Scientist: The surface in question is a largely hydrophobic patch of helices and adjoining loops on a putative iron-regulated membrane protein from Aureimonas pseudogalii. An antibody Fv covers it.

Target: MPDIYAIAVSVTELAQPGIKPKDLIEAVRERHPAASKKQIVRGAFMAVITQVEAEPGKAARMHEAAISGVFDDSEPRSSGKGMKYNKKTPKSEK

Starting Fv: VH: EVQLVESGAEVVKPGASVKMSCKASGYTSRNSVSHWIKQTPGQGLEWIGAINIFYGTTSYTQKFKVKATLTSDKSSSTAYMQLSSLTSEDSAVYFCARPLLTTRRISIYWGQGTSVTVSS VL: DIVMTQSPASLTVSLGQRATISCRASKSINKEGLNALHWYQQRPGQPPKLLIYLASKLASGVPARFNGSGSGTDFTLNIHPVEEEDAATYYCQHLFGLLATFGSGTKLEIK

Backbone model:
Amino acid sequence: MPDIYAIAVSVTELAQPGIKPKDLIEAVRERHPAASKKQIVRGAFMAVITQVEAEPGKAARMHEAAISGVFDDSEPRSSGKGMKYNKKTPKSEK
Amino acid sequence: EVQLVESGAEVVKPGASVKMSCKASGYTSRNSVSHWIKQTPGQGLEWIGAINIFYGTTSYTQKFKVKATLTSDKSSSTAYMQLSSLTSEDSAVYFCARPLLTTRRISIYWGQGTSVTVSS
Amino acid sequence: DIVMTQSPASLTVSLGQRATISCRASKSINKEGLNALHWYQQRPGQPPKLLIYLASKLASGVPARFNGSGSGTDFTLNIHPVEEEDAATYYCQHLFGLLATFGSGTKLEIK
């Protein structure tokens, strides 16, 4: 069974500059193939809560990965309602 | 074993600057963050900000953005805090602290504090 | 922008009895079942010492008579049975990302 402390350590090590949330989740899953997306999201929140890294962009990347995993699990969306389509949106900004 | 050693007490005049240090030994993580906390007599703990020792990146509470400047020396695992334009309100004990996340637990190591007295 | 409200400011407890200290966050600090709340003990003349992290987990070397509980916005530190060495000031702390906030502290005296 995956250990939340081990997952959180991996999140901290893999959250490199420029890494996108999906890529971070996938890199963590490669190290922890038995971990569910929910377990990876909890590990990412644990890393943010314990704050072992003061770089603002790194904490934001970890937080975005945690949020992205939660939304992916809860909704098969398209939802369109204009949210994503603006991505170009929307650009939204990165 | 991890130890944080802070620099010695300072007695300074109003308007001066002071620079204190916090050196870690036994701390081997590349993601070493040093936090700084102020404690005035009769008051609680006040978080000032933090610095990543290796990258030099910083974060501050709004109140301290002008007052405090955090720097580091990664080769010696030392964090520095400079306080500028000192007034009697800056007289306090200043702690450094470093969290450590391992595969088994979370630990937070504290220095013994640096006393700063601003004498008018 | 989270405010940590800690009560009481001080309390006096008889040796062997229970001390109860409360900490309230201005909004929920629970993230996926993890509560971003820590408790510290500070004895006079010493730096703070981590007692409890993530609301309920005992730090290394902390005796089992310390117990943290709560979730979301309301958190409690219990000390039972209270011993003479527990005379100290106790702080709750919210830590999330690059920001930290301490409660105002609770001074515990033993009679």
């Amino acid at each position: 069974m995956p250990d939340i402390y081990a997952i959180a350590v991996s999140v901290t090590e893999l959250a490199q500059p420029g890494i996108k949330p999906k890529d971070l989740i996938e890199a963590v899953r490669e190290r922890h193939p038995a971990a569910s997306k929910k377990q990876i999201v909890r590990g990412a929140f644990m890393a943010v809560i314990t704050q072992v890294e003061a770089e603002p962009g790194k904490a934001a990347r970890m937080h975005e990965a945690a949020i992205s995993g939660v939304f992916d699990d809860s909704e098969p969306r398209s939802s369109g309602k204009g949210m994503k389509y603006n991505k170009k949106t929307p650009k939204s900004e990165k | 074993e991890v130890q944080l050693v802070e620099s010695g007490a300072e007695v300074v005049k109003p308007g001066a600057s002071v620079k204190m240090s916090c050196k870690a030994s036994g701390y081997t993580s590349r993601n070493s963050v040093s936090h700084w906390i102020k404690q005035t007599p009769g008051q609680g703990l006040e978080w000032i900000g933090a610095i990543n020792i290796f990258y030099g990146t910083t974060s501050y509470t709004q109140k301290f953005k002008v007052k405090a400047t955090l720097t580091s020396d990664k080769s010696s695992s030392t964090a520095y805090m400079q306080l500028s334009s000192l007034t009697s309100e800056d007289s306090a004990v200043y702690f450094c602290a470093r969290p450590l996340l391992t595969t088994r637990r979370i630990s937070i190591y504290w220095g013994q504090g640096t006393s700063v007295t601003v004498s008018s | 922008d989270i405010v940590m409200t800690q009560s009481p400011a001080s309390l006096t407890v008889s040796l062997g009895q229970r001390a109860t200290i409360s900490c309230r966050a201005s909004k929920s600090i629970n993230k996926e079942g993890l509560n971003a709340l820590h408790w510290y003990q500070q004895r006079p003349g010493q730096p703070p010492k981590l007692l409890i992290y993530l609301a309920s987990k005992l730090a290394s070397g902390v005796p089992a008579r310390f117990n943290g509980s709560g979730s979301g916005t309301d958190f409690t530190l219990n000390i039972h049975p209270v011993e003479e060495e527990d005379a100290a000031t106790y702080y709750c702390q919210h830590l999330f990302g690059l920001l930290a906030t301490f409660g105002s502290g609770t001074k515990l005296e033993i009679k």

Colleague: Every structure and binding effect we discuss is computed, not measured. The Fv meets the helix around Tyr5, the helix from Val41 to Thr50, and the loop from Gln51 to Pro56. Numbering is sequential along each chain; H: and L: mark heavy and light residues, and target residues have no prefix.

Scientist: What happens with H:A50D, H:T103D and H:I106G?

Colleague: H:Ala50 grazes Ala54, H:Thr103 rests on Ala6, and H:Ile106 on Thr50. This mutant is a poorer predicted binder. The pose shifts, and only H:Asp103 of the new residues holds contact, with Tyr5. Losing the isoleucine's packing and the hydrogen bond from L:Tyr53 to Tyr5 probably contributes.

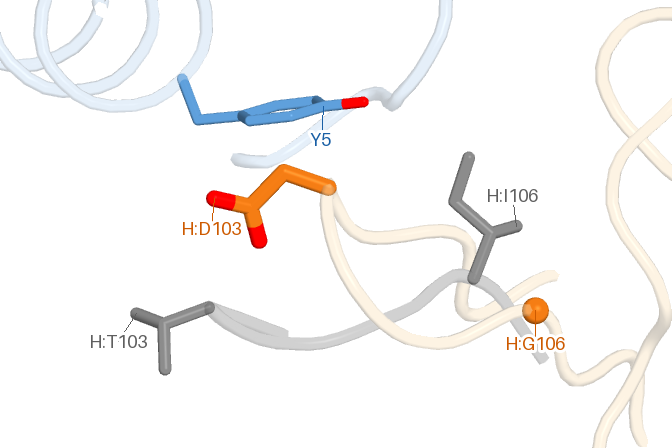
H:T103D and H:I106G near Tyr5, with old side chains gray, new ones orange and target residues blue. These views use one predicted model apiece and draw its polar contacts as dashes; a bond that most other predictions lack is treated as absent in the text.

Scientist: And H:S32P, H:L100E, H:R104K and H:R105Q?

Colleague: The serine and leucine make no lasting contact, and both arginines brush Tyr5. Predicted binding is essentially unchanged, so the parent sequence stays. The replacements are equally peripheral, which may explain the tolerance.

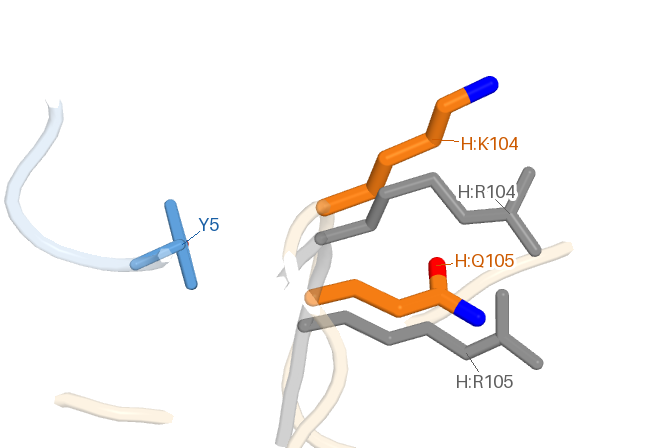
H:R104K and H:R105Q beside Tyr5.

Scientist: How about H:N31L with H:S59Y?

Colleague: H:Asn31 skims Thr12, while H:Ser59 has no stable partner. The pair gives a better predicted binder and becomes the parent sequence. H:Leu31 makes no steady contact, but H:Tyr59 lies against Ala54, Glu55 and Pro56. Its ring plausibly covers loop surface that serine cannot.

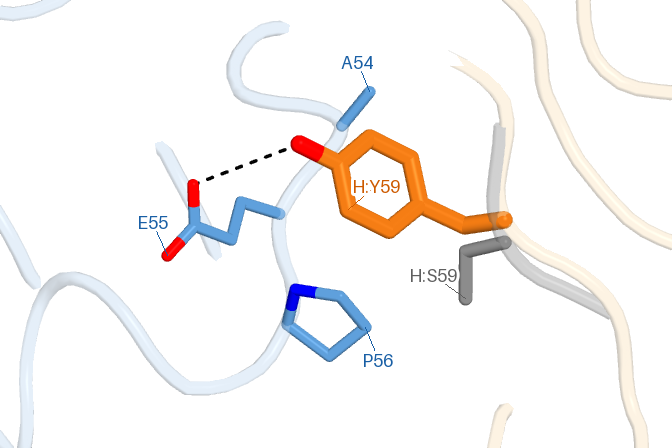
H:S59Y with Ala54, Glu55 and Pro56.

Scientist: Suppose we add H:T103E, L:L95P and L:F96M.

Colleague: In this parent sequence, H:Thr103 touches Ala6, L:Leu95 meets Ile49 and Gln51, and L:Phe96 lacks steady contact. The result is a better predicted binder, and all three carry forward. H:Glu103 only grazes Asp3 and Tyr5, L:Pro95 keeps the leucine's partners, and L:Met96 reaches Val48 and Ile49. Proline may steady CDR-L3 while flexible methionine fits the hydrophobic helix, though neither effect is isolated.

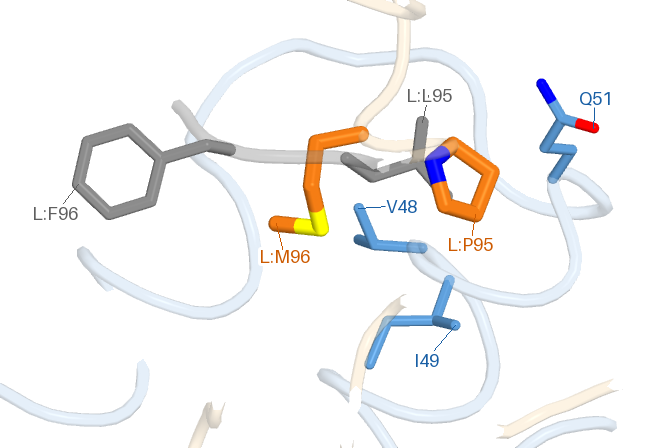
L:L95P and L:F96M with Val48, Ile49 and Gln51.

Scientist: What about L:A36I, L:L54W and L:G97H?

Colleague: L:Ala36 sits against Ile49, L:Leu54 against Met46 and Ile49, and L:Gly97 currently has no consistent contact. That makes a far poorer predicted binder. L:Ile36 meets Phe45, L:Trp54 keeps the leucine's partners, and L:His97 hydrogen-bonds to the Val48 backbone. The pose moves, however, costing heavy-chain contacts with Gln16, Pro17 and Ala54. The added bulk may displace the helix.

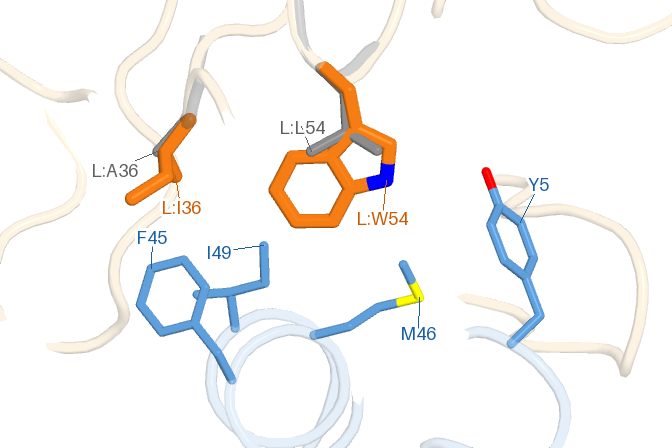
L:L54W and L:A36I with Tyr5, Phe45, Met46 and Ile49.

Scientist: Take H:R30T, H:Y59S, H:E103P and H:R104K.

Colleague: H:Arg30 forms a salt bridge with Glu13, and H:Tyr59 covers Ala54 through Pro56. H:Glu103 and H:Arg104 brush Tyr5, the glutamate also Asp3. This is a much poorer predicted binder. H:Thr30 loses contact, H:Ser59 hydrogen-bonds to the Ala54 backbone, H:Pro103 meets Val9, and H:Lys104 stays marginal. The new contacts apparently cannot replace a charge pair and an aromatic ring.

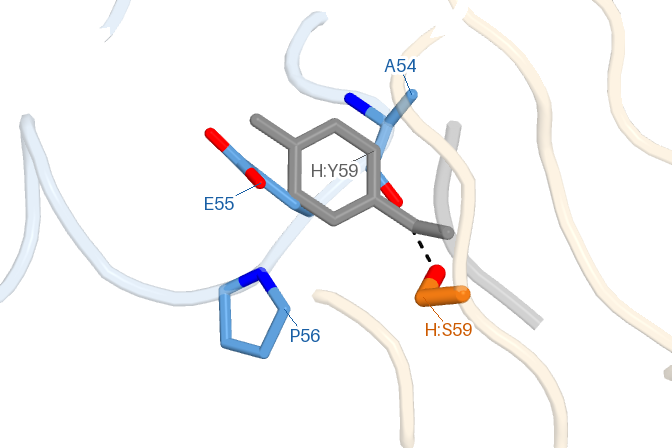
H:Y59S with Ala54, Glu55 and Pro56.

Scientist: Where do H:L101W, L:K31M, L:A36V and L:Y53V lead?

Colleague: H:Leu101 nestles among Tyr5, Ala8, Val9 and Val52. L:Lys31 touches Phe45, L:Ala36 touches Ile49, and L:Tyr53 hydrogen-bonds to Tyr5. The mutant is a far poorer predicted binder, with no reliable placement on the target. Tryptophan could overfill the leucine's site, and valine lacks the tyrosine's hydroxyl, but these are guesses.

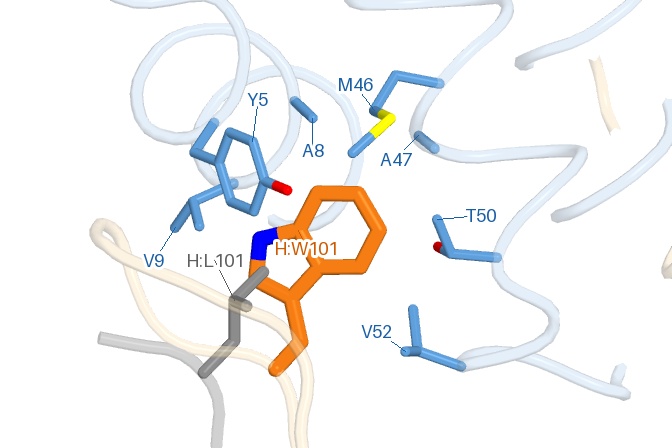
H:L101W among Tyr5, Ala8, Val9, Met46, Thr50 and Val52.

Scientist: Consider H:P99K, H:I106G, L:G33D and L:P95M.

Colleague: H:Pro99 contacts Gln51 and Val52, H:Ile106 contacts Thr50, L:Gly33 skims Arg42, and L:Pro95 meets Ile49 and Gln51. Together they give a markedly poorer predicted binder. H:Lys99 and L:Asp33 make only glancing contact, while H:Gly106 and L:Met95 hold none. The pose shifts, separating H:His35 from Gln51 and H:Arg30 from Glu13. Removing both prolines may loosen the loops around Gln51.

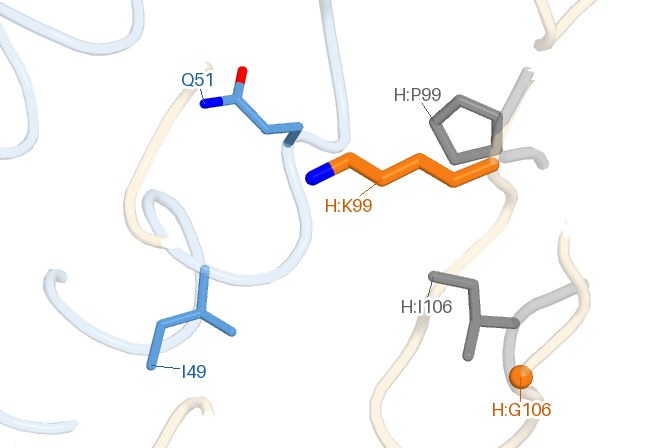
H:P99K and H:I106G near Ile49 and Gln51.

Scientist: And H:Y59S paired with L:P95L?

Colleague: The tyrosine spans Ala54 to Pro56, and the proline adjoins Ile49 and Gln51. Restoring these starting residues yields a far poorer predicted binder. H:Ser59 bonds to the Ala54 backbone and L:Leu95 keeps the proline's partners, but L:Met96 leaves Val48 and L:Leu54 leaves Ile49. Both ring coverage and loop shape may matter.

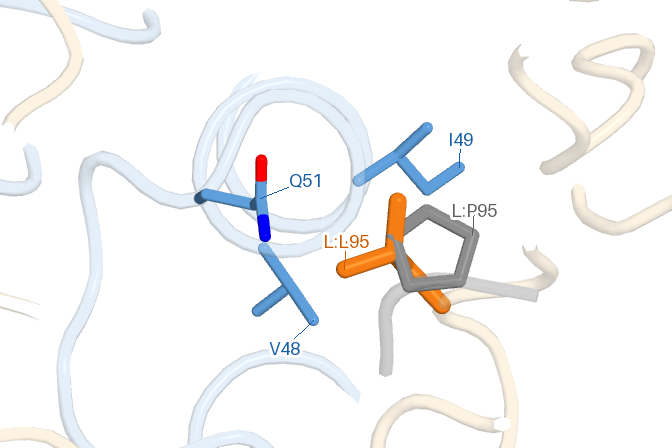
L:P95L with Val48, Ile49 and Gln51.

Scientist: What do L:Y53N and L:M96L do?

Colleague: L:Tyr53 hydrogen-bonds to Tyr5, and L:Met96 lies on Val48 and Ile49. Here we get a poorer predicted binder. L:Leu96 retains both partners, whereas L:Asn53 loses contact. Asparagine is probably too short to supply the bond, making this framework position the likelier cause.

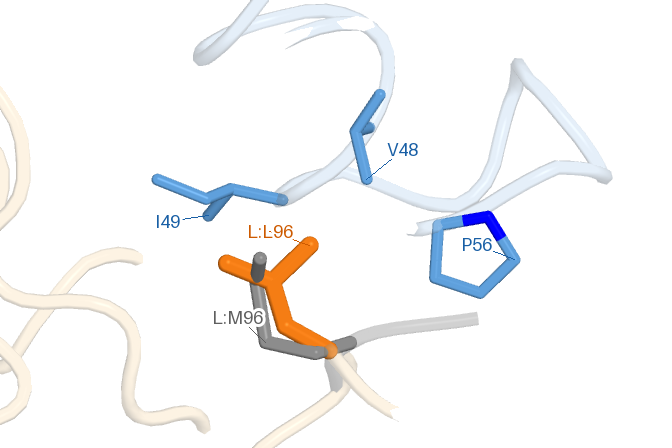
L:M96L with Val48, Ile49 and Pro56.

Scientist: How do H:Y59S, H:R104E, H:R105E and L:P95R fare?

Colleague: H:Tyr59 covers Ala54 through Pro56, the arginines graze Tyr5, and L:Pro95 touches Ile49 and Gln51. The combination is a much poorer predicted binder. The glutamates remain peripheral, H:Ser59 bonds to the Ala54 backbone, and L:Arg95 keeps the proline's partners. Gln51 gains hydrogen bonds, yet L:Leu54 again leaves Ile49. Losing the same tyrosine and proline seems a likelier cause than the charge reversals.

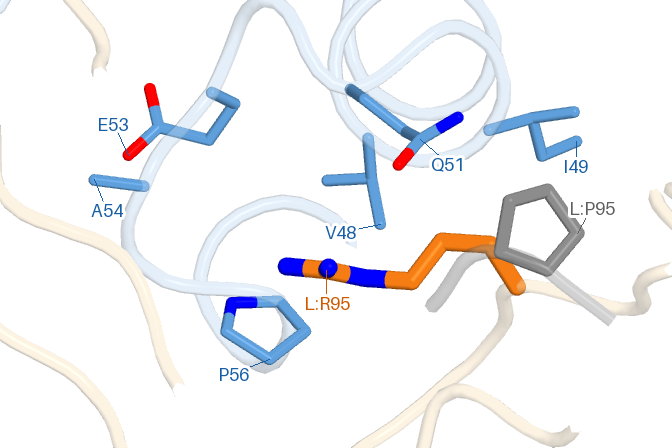
L:P95R with Val48, Ile49, Gln51 and Pro56.

Scientist: What of H:L101H, H:R104P, L:K31R and L:L98I?

Colleague: H:Leu101 touches Tyr5, Ala8, Val9 and Val52, and H:Arg104 brushes Tyr5. L:Lys31 rests on Phe45, and L:Leu98 on Pro56. This mutant is a better predicted binder and becomes the parent sequence. H:His101 packs among Tyr5, Val9, Met46, Thr50 and Val52, hydrogen-bonding to Thr50 and the Tyr5 backbone. The H:Pro104 backbone bonds to Tyr5, L:Arg31 stays on Phe45, and L:Ile98 adds packing and a backbone bond with Ala54. Histidine plausibly suits a greasy site with polar groups to satisfy, though the substitutions share the credit.

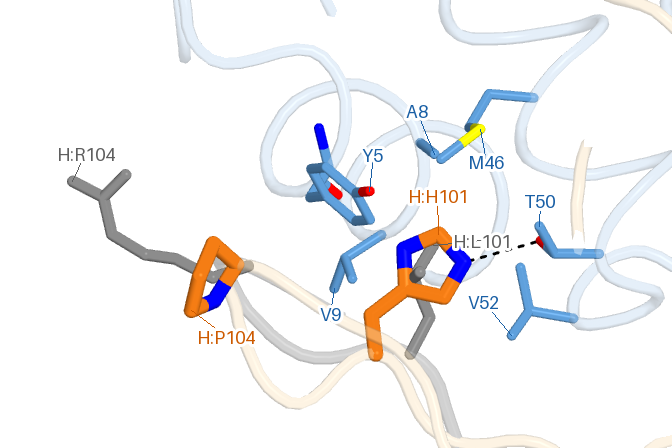
H:L101H and H:R104P with Tyr5, Val9, Met46, Thr50 and Val52.

Scientist: Then H:Y59S, H:E103P, L:R31K and L:I98L?

Colleague: H:Tyr59 now covers Ala54 and Glu55, while H:Glu103 sits near the like-charged Asp3. L:Arg31 touches Phe45, and L:Ile98 holds Ala54 and Pro56. The outcome is a far poorer predicted binder. H:Pro103 meets Tyr5 and L:Lys31 keeps Phe45, but H:Ser59 only skims the loop and L:Leu98 lets go of Ala54. A looser hold there probably outweighs any relief from repulsion.

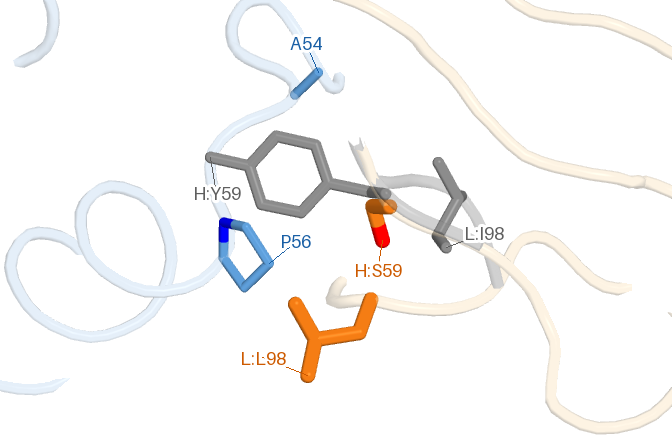
H:Y59S and L:I98L with Ala54 and Pro56.

Scientist: Suppose we make H:H101P, H:I106V, L:L54H and L:L99M.

Colleague: H:His101 bridges the helices at Tyr5 and Thr50, which H:Ile106 also touches. L:Leu54 lies on Met46 and Ile49, and L:Leu99 on Pro56. This one is a far poorer predicted binder, and its docking is uncertain. Proline cannot make the histidine's side-chain hydrogen bonds, which is one possible cause.

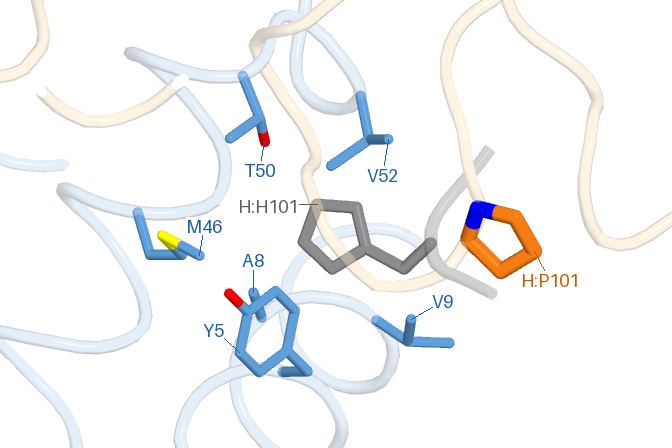
H:H101P with Tyr5, Val9, Met46, Thr50 and Val52.

Scientist: How about H:Y59R, L:A36L, L:I98N and L:L99V?

Colleague: H:Tyr59, L:Ile98 and L:Leu99 together cover Ala54 through Pro56, and L:Ala36 faces Ile49. A much poorer predicted binder results, without a trustworthy arrangement to inspect. Polar replacements may weaken the loop packing, and leucine may crowd Ile49.

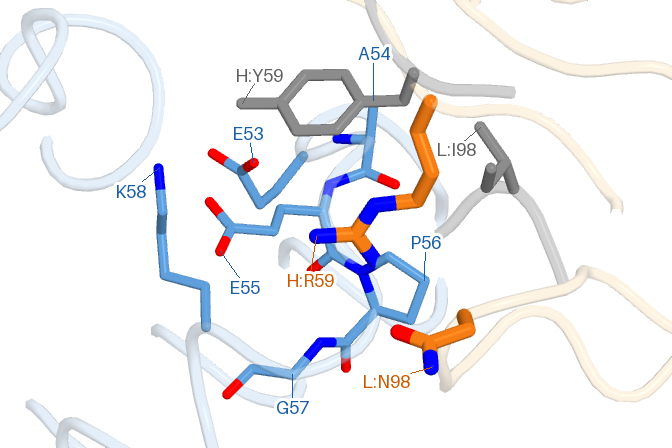
H:Y59R and L:I98N with Glu53, Ala54, Glu55 and Pro56.

Scientist: And L:E32Y, L:L54Y and L:G97V?

Colleague: L:Glu32 touches Val41 and Phe45, its backbone bonding to Arg42. L:Leu54 meets Met46 and Ile49, and the L:Gly97 backbone now bonds to Val48 and Gln51. The mutant is a far poorer predicted binder. No dependable pose emerges, but branched valine could obstruct the close approach that glycine allows.

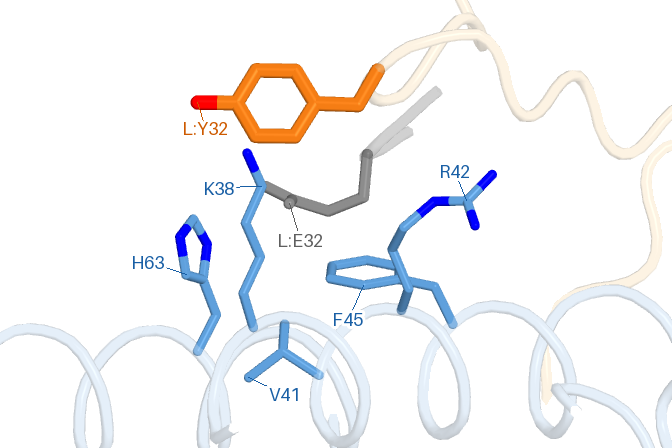
L:E32Y with Val41, Arg42, Phe45 and His63.

Scientist: What happens with H:Y55W, L:L34V, L:K57L and L:M96F?

Colleague: H:Tyr55 bonds to the Glu13 backbone and covers Ala15 through Pro17. L:Leu34 touches Ile4, Arg42, Phe45, Met46 and Ile49. L:Lys57 grazes Tyr5, and L:Met96 meets Phe45 and Val48. This is a much poorer predicted binder, whose position cannot be settled. Losing the tyrosine's hydroxyl or shortening the well-packed leucine might be responsible.

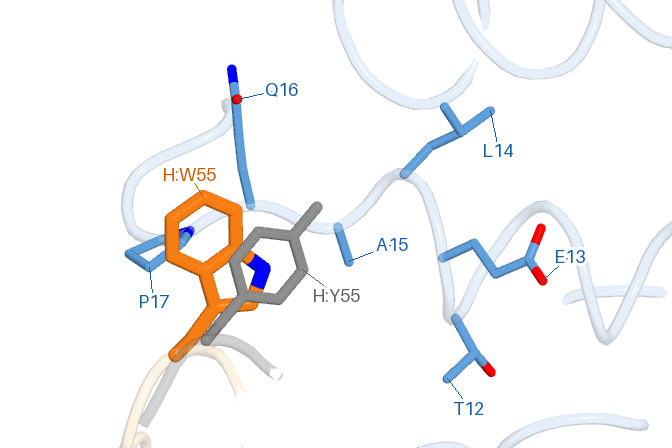
H:Y55W with Glu13, Ala15, Gln16 and Pro17.

Scientist: Which design comes out best overall?

Colleague: The parent sequence that gained H:L101H and its companions. It is a far better predicted binder than the start, with a confidently modelled interface.

Its sequence: VH: EVQLVESGAEVVKPGASVKMSCKASGYTSRLSVSHWIKQTPGQGLEWIGAINIFYGTTYYTQKFKVKATLTSDKSSSTAYMQLSSLTSEDSAVYFCARPLHTEPRISIYWGQGTSVTVSS VL: DIVMTQSPASLTVSLGQRATISCRASKSINREGLNALHWYQQRPGQPPKLLIYLASKLASGVPARFNGSGSGTDFTLNIHPVEEEDAATYYCQHPMGILATFGSGTKLEIK

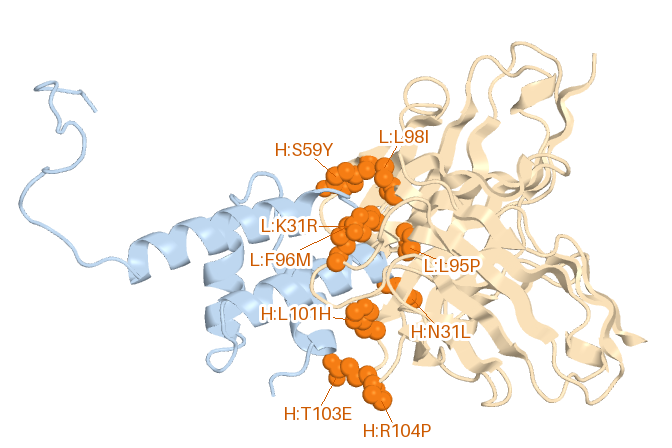
The final complex, with the target pale blue, the binder pale orange and side chains that differ from the start as orange spheres.

Scientist: So what does this target want?

Colleague: The predictions favor modest hydrophobic side chains along Phe45 to Ile49: L:Leu34, L:Ala36, L:Leu54 and L:Met96. Around Gln51 they favor H:His35 for hydrogen bonding, prolines at H:99 and L:95, and a bare glycine at L:97. Tyr5 and Thr50 suit the polar ring of H:His101 and the packing of H:Ile106, with L:Tyr53 and the H:Pro104 backbone bonding to Tyr5. The Ala54 loop suits aromatic H:Tyr59 and branched L:Ile98, while Glu13 pairs with positive H:Arg30 and hydrogen-bonding H:Tyr55.

Because substitutions come in groups, each preference is an inference. Still, the predictions argue against adding bulk opposite the Phe45 helix, shrinking H:Tyr59, L:Tyr53 or H:Ile106, and replacing the prolines beside Gln51.